Interviewer: How does a nanobody grip a site where exposed backbone and hydrophobic side chains lie among charged and polar groups? The target is the pyridoxamine 5'-phosphate oxidase putative domain-containing protein from Pseudomonas alcaligenes.

Its sequence: MDALSLDEELADFISQGALIRLASATATGVPDLCFGLACFVDPARQRLRVAFDERQAGAVLQLAVQGGRAALVFSDPVSHRTVQIKTRDARLGGVAGSELAEIARRVSLANRRLDLIGFGDPFASTLNGYEPERLVFLHCGIHALFDQTPGPNAGKALAGAP

The starting nanobody: QVQLQESGGGLVQAGGSLRLSCAASGRTSTLLVMGWFRQAPGKEREFVAAIFRIGGSTNYADSVKGRFTISRDNAKNTVYLQMNSLKPEDTAVYYCAASDEYYPGAKFEYWGQGTQVTVSS

Backbone model:
Amino acid sequence: MDALSLDEELADFISQGALIRLASATATGVPDLCFGLACFVDPARQRLRVAFDERQAGAVLQLAVQGGRAALVFSDPVSHRTVQIKTRDARLGGVAGSELAEIARRVSLANRRLDLIGFGDPFASTLNGYEPERLVFLHCGIHALFDQTPGPNAGKALAGAP
Amino acid sequence: QVQLQESGGGLVQAGGSLRLSCAASGRTSTLLVMGWFRQAPGKEREFVAAIFRIGGSTNYADSVKGRFTISRDNAKNTVYLQMNSLKPEDTAVYYCAASDEYYPGAKFEYWGQGTQVTVSS
Repeated sequence: MDALSLDEELADFISQGALIRLASATATGVPDLCFGLACFVDPARQRLRVAFDERQAGAVLQLAVQGGRAALVFSDPVSHRTVQIKTRDARLGGVAGSELAEIARRVSLANRRLDLIGFGDPFASTLNGYEPERLVFLHCGIHALFDQTPGPNAGKALAGAP
Repeated sequence: QVQLQESGGGLVQAGGSLRLSCAASGRTSTLLVMGWFRQAPGKEREFVAAIFRIGGSTNYADSVKGRFTISRDNAKNTVYLQMNSLKPEDTAVYYCAASDEYYPGAKFEYWGQGTQVTVSS
């Protein structure tokens, strides 16, 4: 079965400074949530690599990989635009030293969006703080897409099976 | 690339203890899992123990639970296997292994040369 692809505009939205949350649940359905730092989209726009600080995110990351099911939520704090991506194939990969500069640049984009609404430093850098040596990627494909922007379209499926 | 070097093997009497070490070098920042396998003469290589960098989760083969303990020194990129209450059946070449991926069923990508452990009765 072929993986779903993001259109270019959506790929740019999630990769260029969106705030990122990851949710997953235990086998008994107890949910847990953590924050992501930066999202990278492959050239075919079918696969994501999302950076996390393992200290903050480790428990949720382990749940996602063990169950394979997770939800990523991307939002703009200024416009409140929100997109949810569900996945069934989560796995973890390491972060190379050569990737650190671009992760930092994308985190700074998110921090600048927070600054625009009055949540600049030190709040933004505390919220999105990380240690480079604790970074890990969540790798995943796209099982389903949803618009979760507050308003009449909240919960609307954009692609894939619910 | 990543290179793995085992040390600490040797000859020990049944009931004794040994501590194996495995040092990782090279591009180690991507390593998420390190662990140990063993291969006795004429047998297939079998899993012994692994430790996951995130959260320090460990996993053990049933045959070694309660006797072996895996641990990691994150600053040195080194894992240890403390082997207690050794039995002649533990005699094998012990291999260090590592992976930069983590998911159920993931294969280990990097392997050491092995260190011999011999347990005499």

Designer: It has to cover nonpolar surface while giving buried polar groups partners to replace water. All structures and binding effects here are predictions, not experimental findings. Numbering is sequential along each chain, with no antibody scheme.

Interviewer: In the opening round, what's the effect of p.Ser29Gly + p.Thr30Asp, in CDR1?

Designer: Strongly negative, by prediction. Ser29 originally brushes target Val95, Ala96 and Gly97, while Thr30 rests against Gly94 and Ala96. The variant has no reliable placement. Added flexibility or a poorly accommodated charge could be responsible.

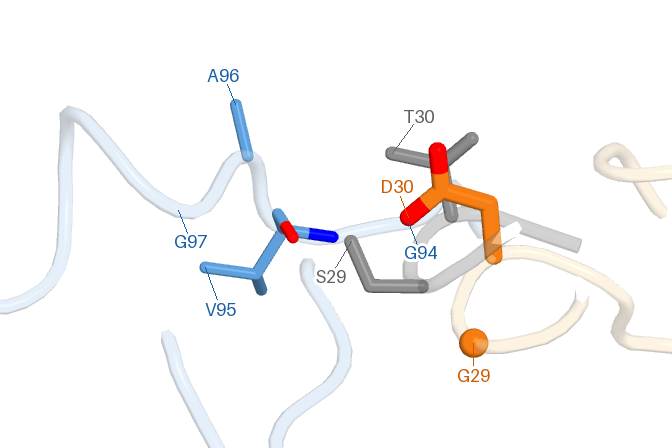
Binder p.Ser29Gly + p.Thr30Asp, with old side chains gray, new ones orange, and target Gly94 through Gly97 blue. Here and below, any dashes link polar atoms that lie close in one sampled model; the discussion ignores those that don't recur across predictions.

Interviewer: Were the binder to carry p.Glu101Asp in CDR3, how would it fare?

Designer: Likely far worse than the current lead, still the starting design. Glu101 only grazes target Arg91 and Leu92, yet shortening it leaves the binding arrangement uncertain. Such light contacts don't explain the loss.

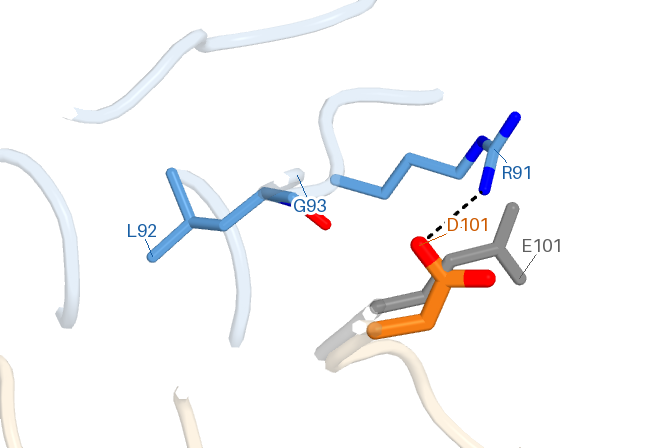
Binder p.Glu101Asp beside target Arg91, Leu92 and Gly93.

Interviewer: Is p.Ser29Val likely to make the binder stickier?

Designer: No, likely much less sticky. Serine's light touch on target Val95 through Gly97 gives way to an unreliable complex. Valine removes a hydroxyl and branches close to the backbone, which may disturb CDR1's shape.

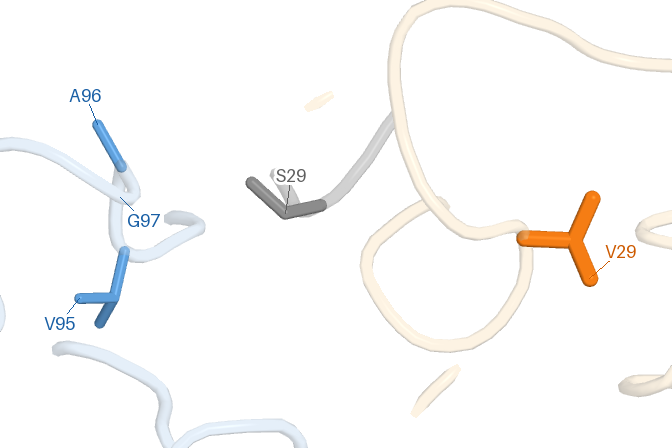
Binder p.Ser29Val overlaid on the earlier pose, with target Val95, Ala96 and Gly97.

Interviewer: What's the effect of p.Ser29Val + p.Tyr102Ile?

Designer: Strongly negative in the prediction. Tyr102, in CDR3, lies against target Val65 and Leu92 and forms a backbone-to-backbone hydrogen bond with Leu92. The variant cannot be placed with confidence, but valine alone does that too, so isoleucine's share is unknown.

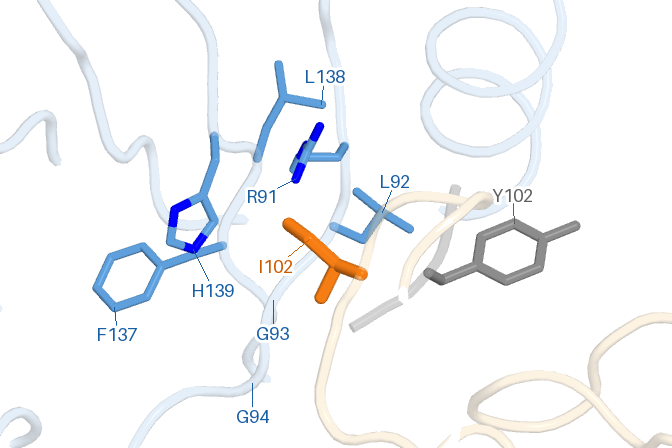
Binder p.Tyr102Ile overlaid on the earlier pose, near target Arg91 through Gly94 and Phe137 through His139.

Interviewer: How would p.Ser29Phe + p.Thr30Tyr fare against the current lead?

Designer: Likely far worse. Small residues alongside target Gly94 through Gly97 become aromatic, and no dependable complex emerges. Adjacent rigid rings may be hard to fit there, though neither is tested alone.

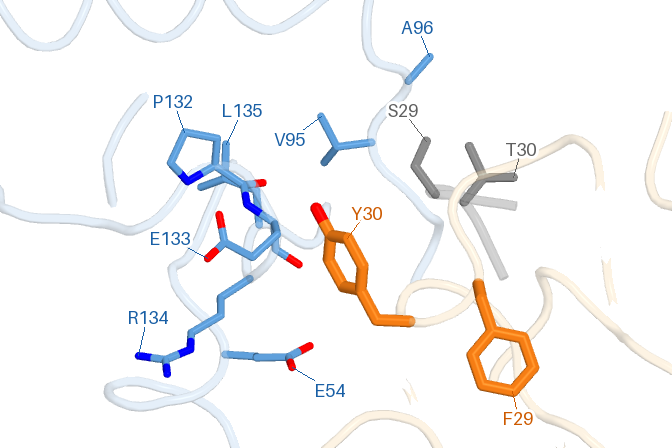
Binder p.Ser29Phe + p.Thr30Tyr overlaid on the earlier pose, near target Val95, Ala96 and Pro132 through Leu135.

Interviewer: Is p.Gly55Arg, in CDR2, likely to make it stickier?

Designer: Yes, likely stickier. Glycine scarcely reaches target Gln62, whereas arginine lies along helical Gly58, Ala59 and Gln62 and hydrogen-bonds to that glutamine. Its hydrocarbon stem plausibly covers the small residues while its polar end suits the amide. This becomes the current lead.

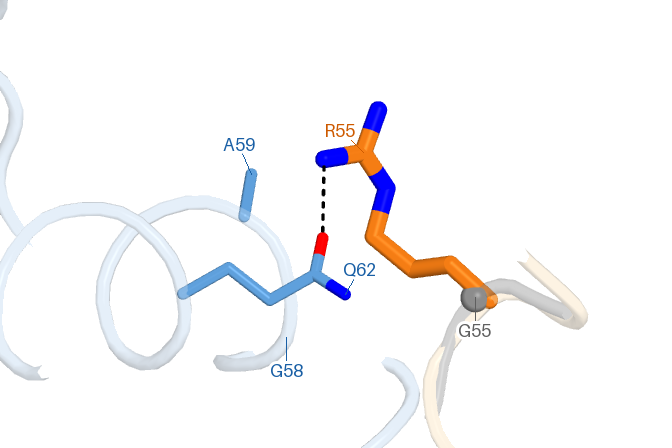
Binder p.Gly55Arg with target Gly58, Ala59 and Gln62.

Interviewer: What effect does adding p.Arg53Asn + p.Pro104Leu have?

Designer: A strongly negative one, as modelled. In CDR2, Arg53 rests against target Glu54, forms a salt bridge with it and hydrogen-bonds to the Leu135 backbone. In CDR3, Pro104 meets target Val65. The variant's placement is unresolved. Losing arginine's charge and reach could matter, as could losing proline's rigidity.

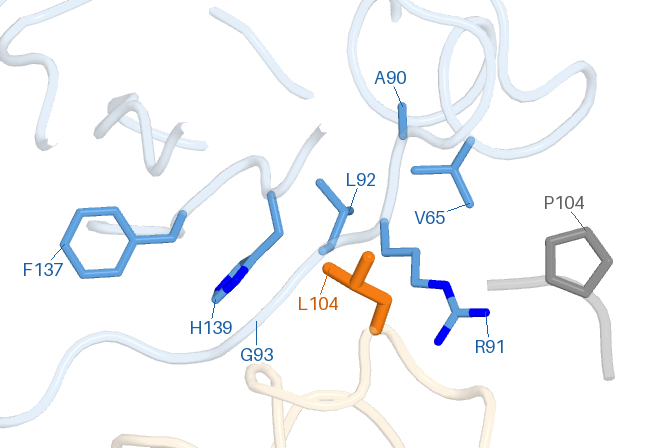
Binder p.Pro104Leu overlaid on the earlier pose, near target Val65, Arg91 and Leu92.

Interviewer: Were it to carry p.Leu32Ile + p.Tyr102Val, how would it compare?

Designer: Likely far worse. Leu32, in CDR1, nestles against target Leu92, Gly93, Gly94 and Val136, while binder Tyr102 covers Val65 and Leu92. No convincing arrangement remains. Altered branching or the missing ring may spoil the fit around Leu92.

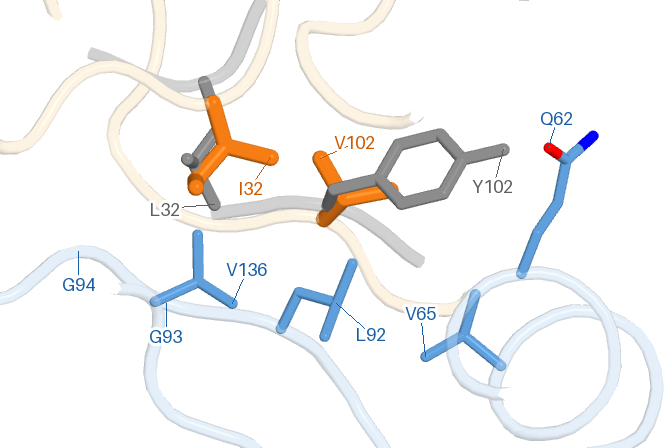
Binder p.Leu32Ile + p.Tyr102Val with target Val65, Leu92, Gly94 and Val136.

Interviewer: Is p.Phe52Leu, in CDR2, likely to tighten binding?

Designer: Yes, likely tighter. Phe52 contacts target Gln62 and Leu92 in the starting design but has no consistent partner in the current lead. Leucine only skims Gln62, so contacts hardly explain the gain. It is carried forward with Arg55.

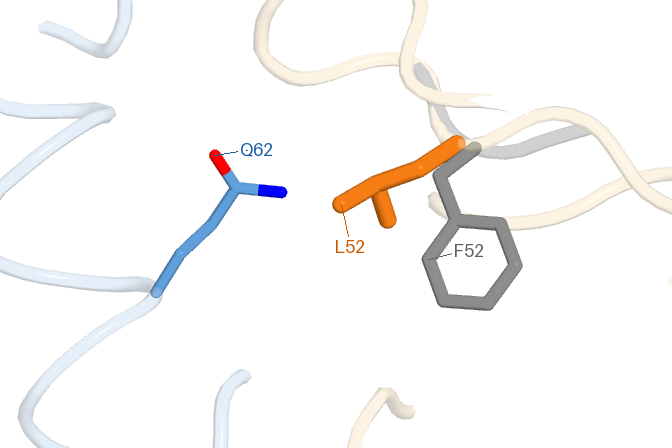
Binder p.Phe52Leu beside target Gln62.

Interviewer: What's the effect of p.Ile54Val in the same loop?

Designer: Predicted to be strongly negative. Binder Ile54 fits against target Glu54, Gly58, Gln62 and Val136, whereas the valine variant has no trustworthy placement. Being one carbon smaller, valine may underfill that space.

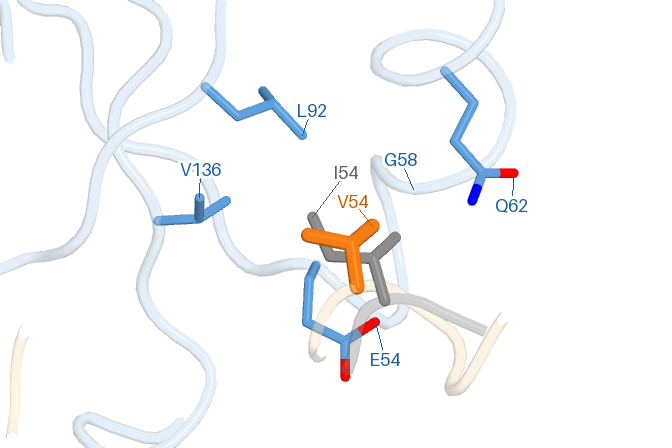
Binder p.Ile54Val among target Glu54, Gly58, Gln62, Leu92 and Val136.

Interviewer: How would the binder fare with p.Ser29Arg + p.Thr30Ser?

Designer: Likely better than the current lead. Ser29 brushes target Val95 and Gly97, but arginine settles against Leu100. Ser30 keeps threonine's contact with target Gly94 and gives up Ala96. Arginine's flexible reach may help, though the credit cannot be divided. Both replacements join the lead.

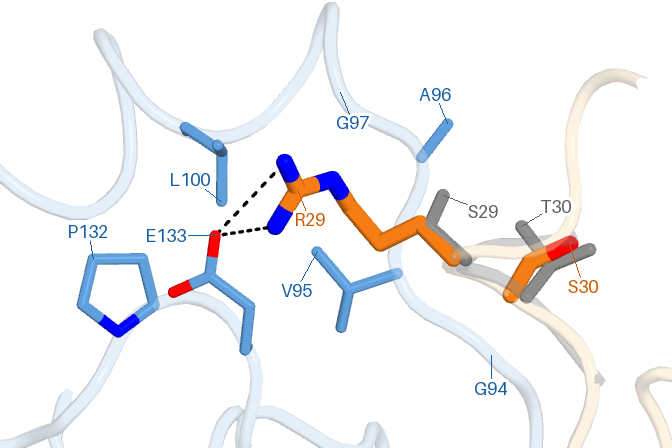
Binder p.Ser29Arg + p.Thr30Ser with target Gly94 through Gly97 and Leu100.

Interviewer: On this new lead, is p.Ile54Val likely to make it stickier?

Designer: No, likely less sticky, though the loss is milder than before. Valine keeps contact with target Glu54, Gly58 and Gln62 and adds a backbone hydrogen bond to Glu54, but loses Val136. That suggests isoleucine's extra reach matters.

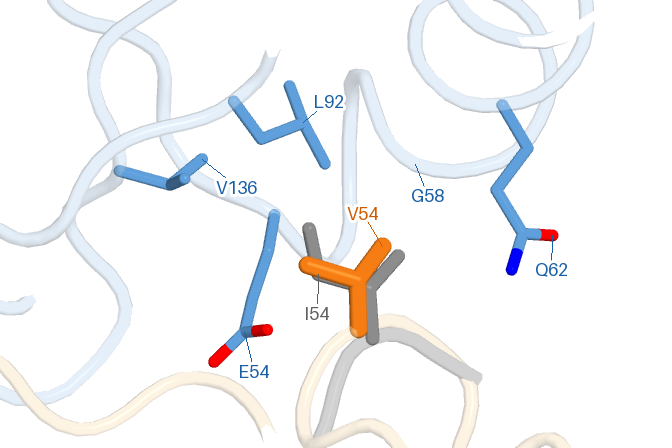
Binder p.Ile54Val beside target Glu54, Gly58, Gln62, Leu92 and Val136.

Interviewer: What's the predicted effect of p.Ile54Val + p.Glu109Gln?

Designer: Negative. Valine retains target Glu54 and Gly58 but loses Gln62 and Val136. Binder position 109, in CDR3, makes no lasting contact as either acid or amide, and neutralizing it offers no evident rescue.

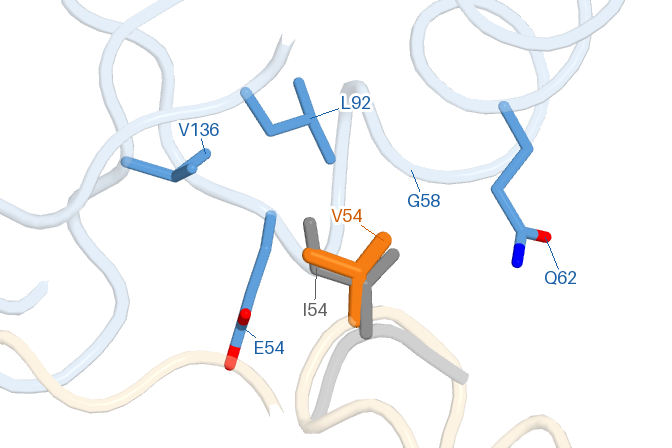
Binder p.Ile54Val with target Glu54, Gly58, Gln62, Leu92 and Val136.

Interviewer: Were CDR2 to carry p.Ser57His, how would the binder fare?

Designer: Likely far worse. Serine hydrogen-bonds to target Gln62, which histidine merely grazes. Binder Leu52 also loses its packing against Gln62, and binder Arg55 its hydrogen bond to it. The larger ring seems to unsettle the whole cluster.

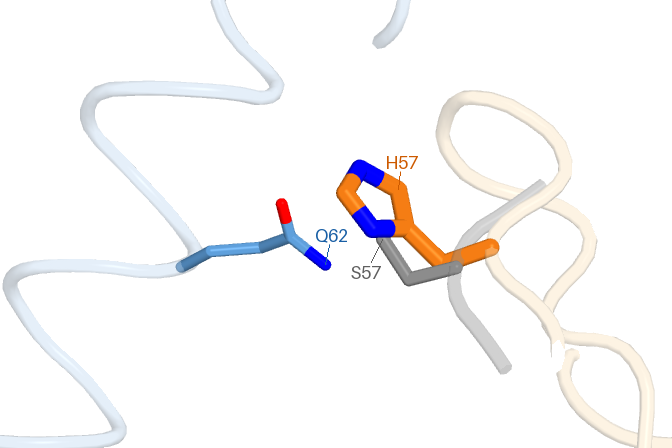
Binder p.Ser57His beside target Gln62.

Interviewer: Is p.Asp100Glu, in CDR3, likely to make it stickier?

Designer: No, likely about unchanged. Either residue hydrogen-bonds through its backbone to the backbone of target Gly94, which may explain why side-chain length matters little. The current lead keeps Asp100.

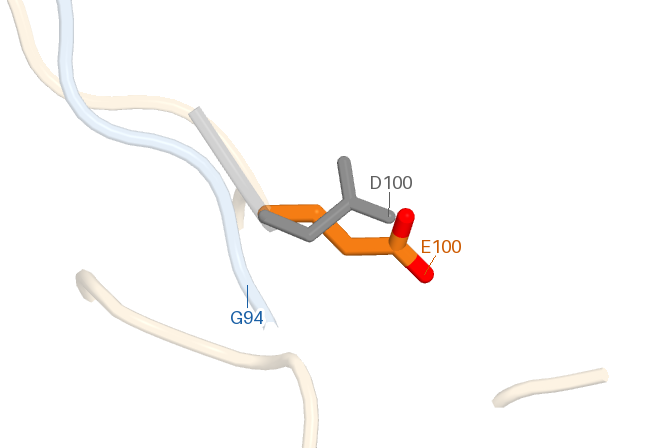
Binder p.Asp100Glu beside target Gly94.

Interviewer: What's the effect of p.Ser30Pro + p.Arg55Tyr?

Designer: Strongly negative, as computed. Proline loses serine's contact with target Gly94. Tyrosine keeps target Ala59, but loses Gly58 and the Gln62 hydrogen bond. Elsewhere, binder Leu32 parts from Gly94 and Val136, and binder Leu52 from Gln62.

Binder Arg29 gains a hydrogen bond to the target's Val95 backbone, and binder Glu101 a salt bridge with Arg91, but these apparently cannot compensate. Proline's restricted backbone or tyrosine's stiff ring could be shifting the interface, and this round cannot separate them.

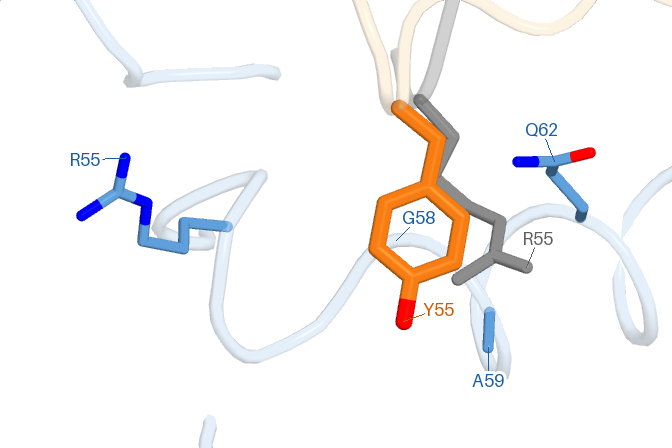
Binder p.Arg55Tyr beside the target's own Arg55, Gly58, Ala59 and Gln62.

Interviewer: Which design comes out best overall?

Designer: The one carrying p.Ser29Arg + p.Thr30Ser + p.Phe52Leu + p.Gly55Arg. It is predicted to bind far better than the start, with moderate confidence in its interface.

Its sequence: QVQLQESGGGLVQAGGSLRLSCAASGRTRSLLVMGWFRQAPGKEREFVAAILRIRGSTNYADSVKGRFTISRDNAKNTVYLQMNSLKPEDTAVYYCAASDEYYPGAKFEYWGQGTQVTVSS

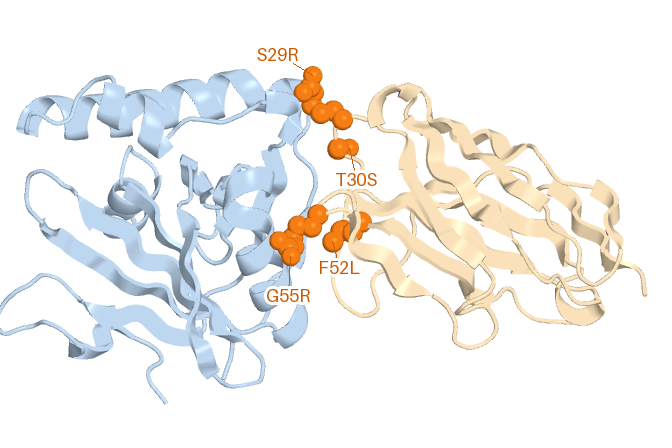
The whole final complex, with the target pale blue, the binder pale orange and side chains that differ from the start as orange spheres.

Interviewer: What does this target want from a binder?

Designer: The predictions favor close nonpolar packing around target Val65, Leu92 and Val136, supplied by binder Leu32, Ile54, Tyr102 and Pro104, with Tyr103 against target Arg91. The case for Ile54 is clearest, since valine falls short even as a lone replacement. Binder positions 100 and 102 pair their backbones with target Gly94 and Leu92, and either acidic residue serves at 100.

On the polar side, they favor binder Arg53 opposite target Glu54. Around target Gln62, they favor a long hydrogen-bond donor at binder position 55, a small hydroxyl at 57 and leucine at 52. In CDR1, they favor the pairing of flexible Arg29, reaching target Leu100, with small Ser30.

They disfavor valine at binder position 29, histidine at 57 and shortening Ile54 or Glu101. Aromatics at 29, 30 or 55, aspartate or proline at 30, and the replacements tried at 32, 53, 102 and 104 also warrant caution, though that evidence comes only from paired changes.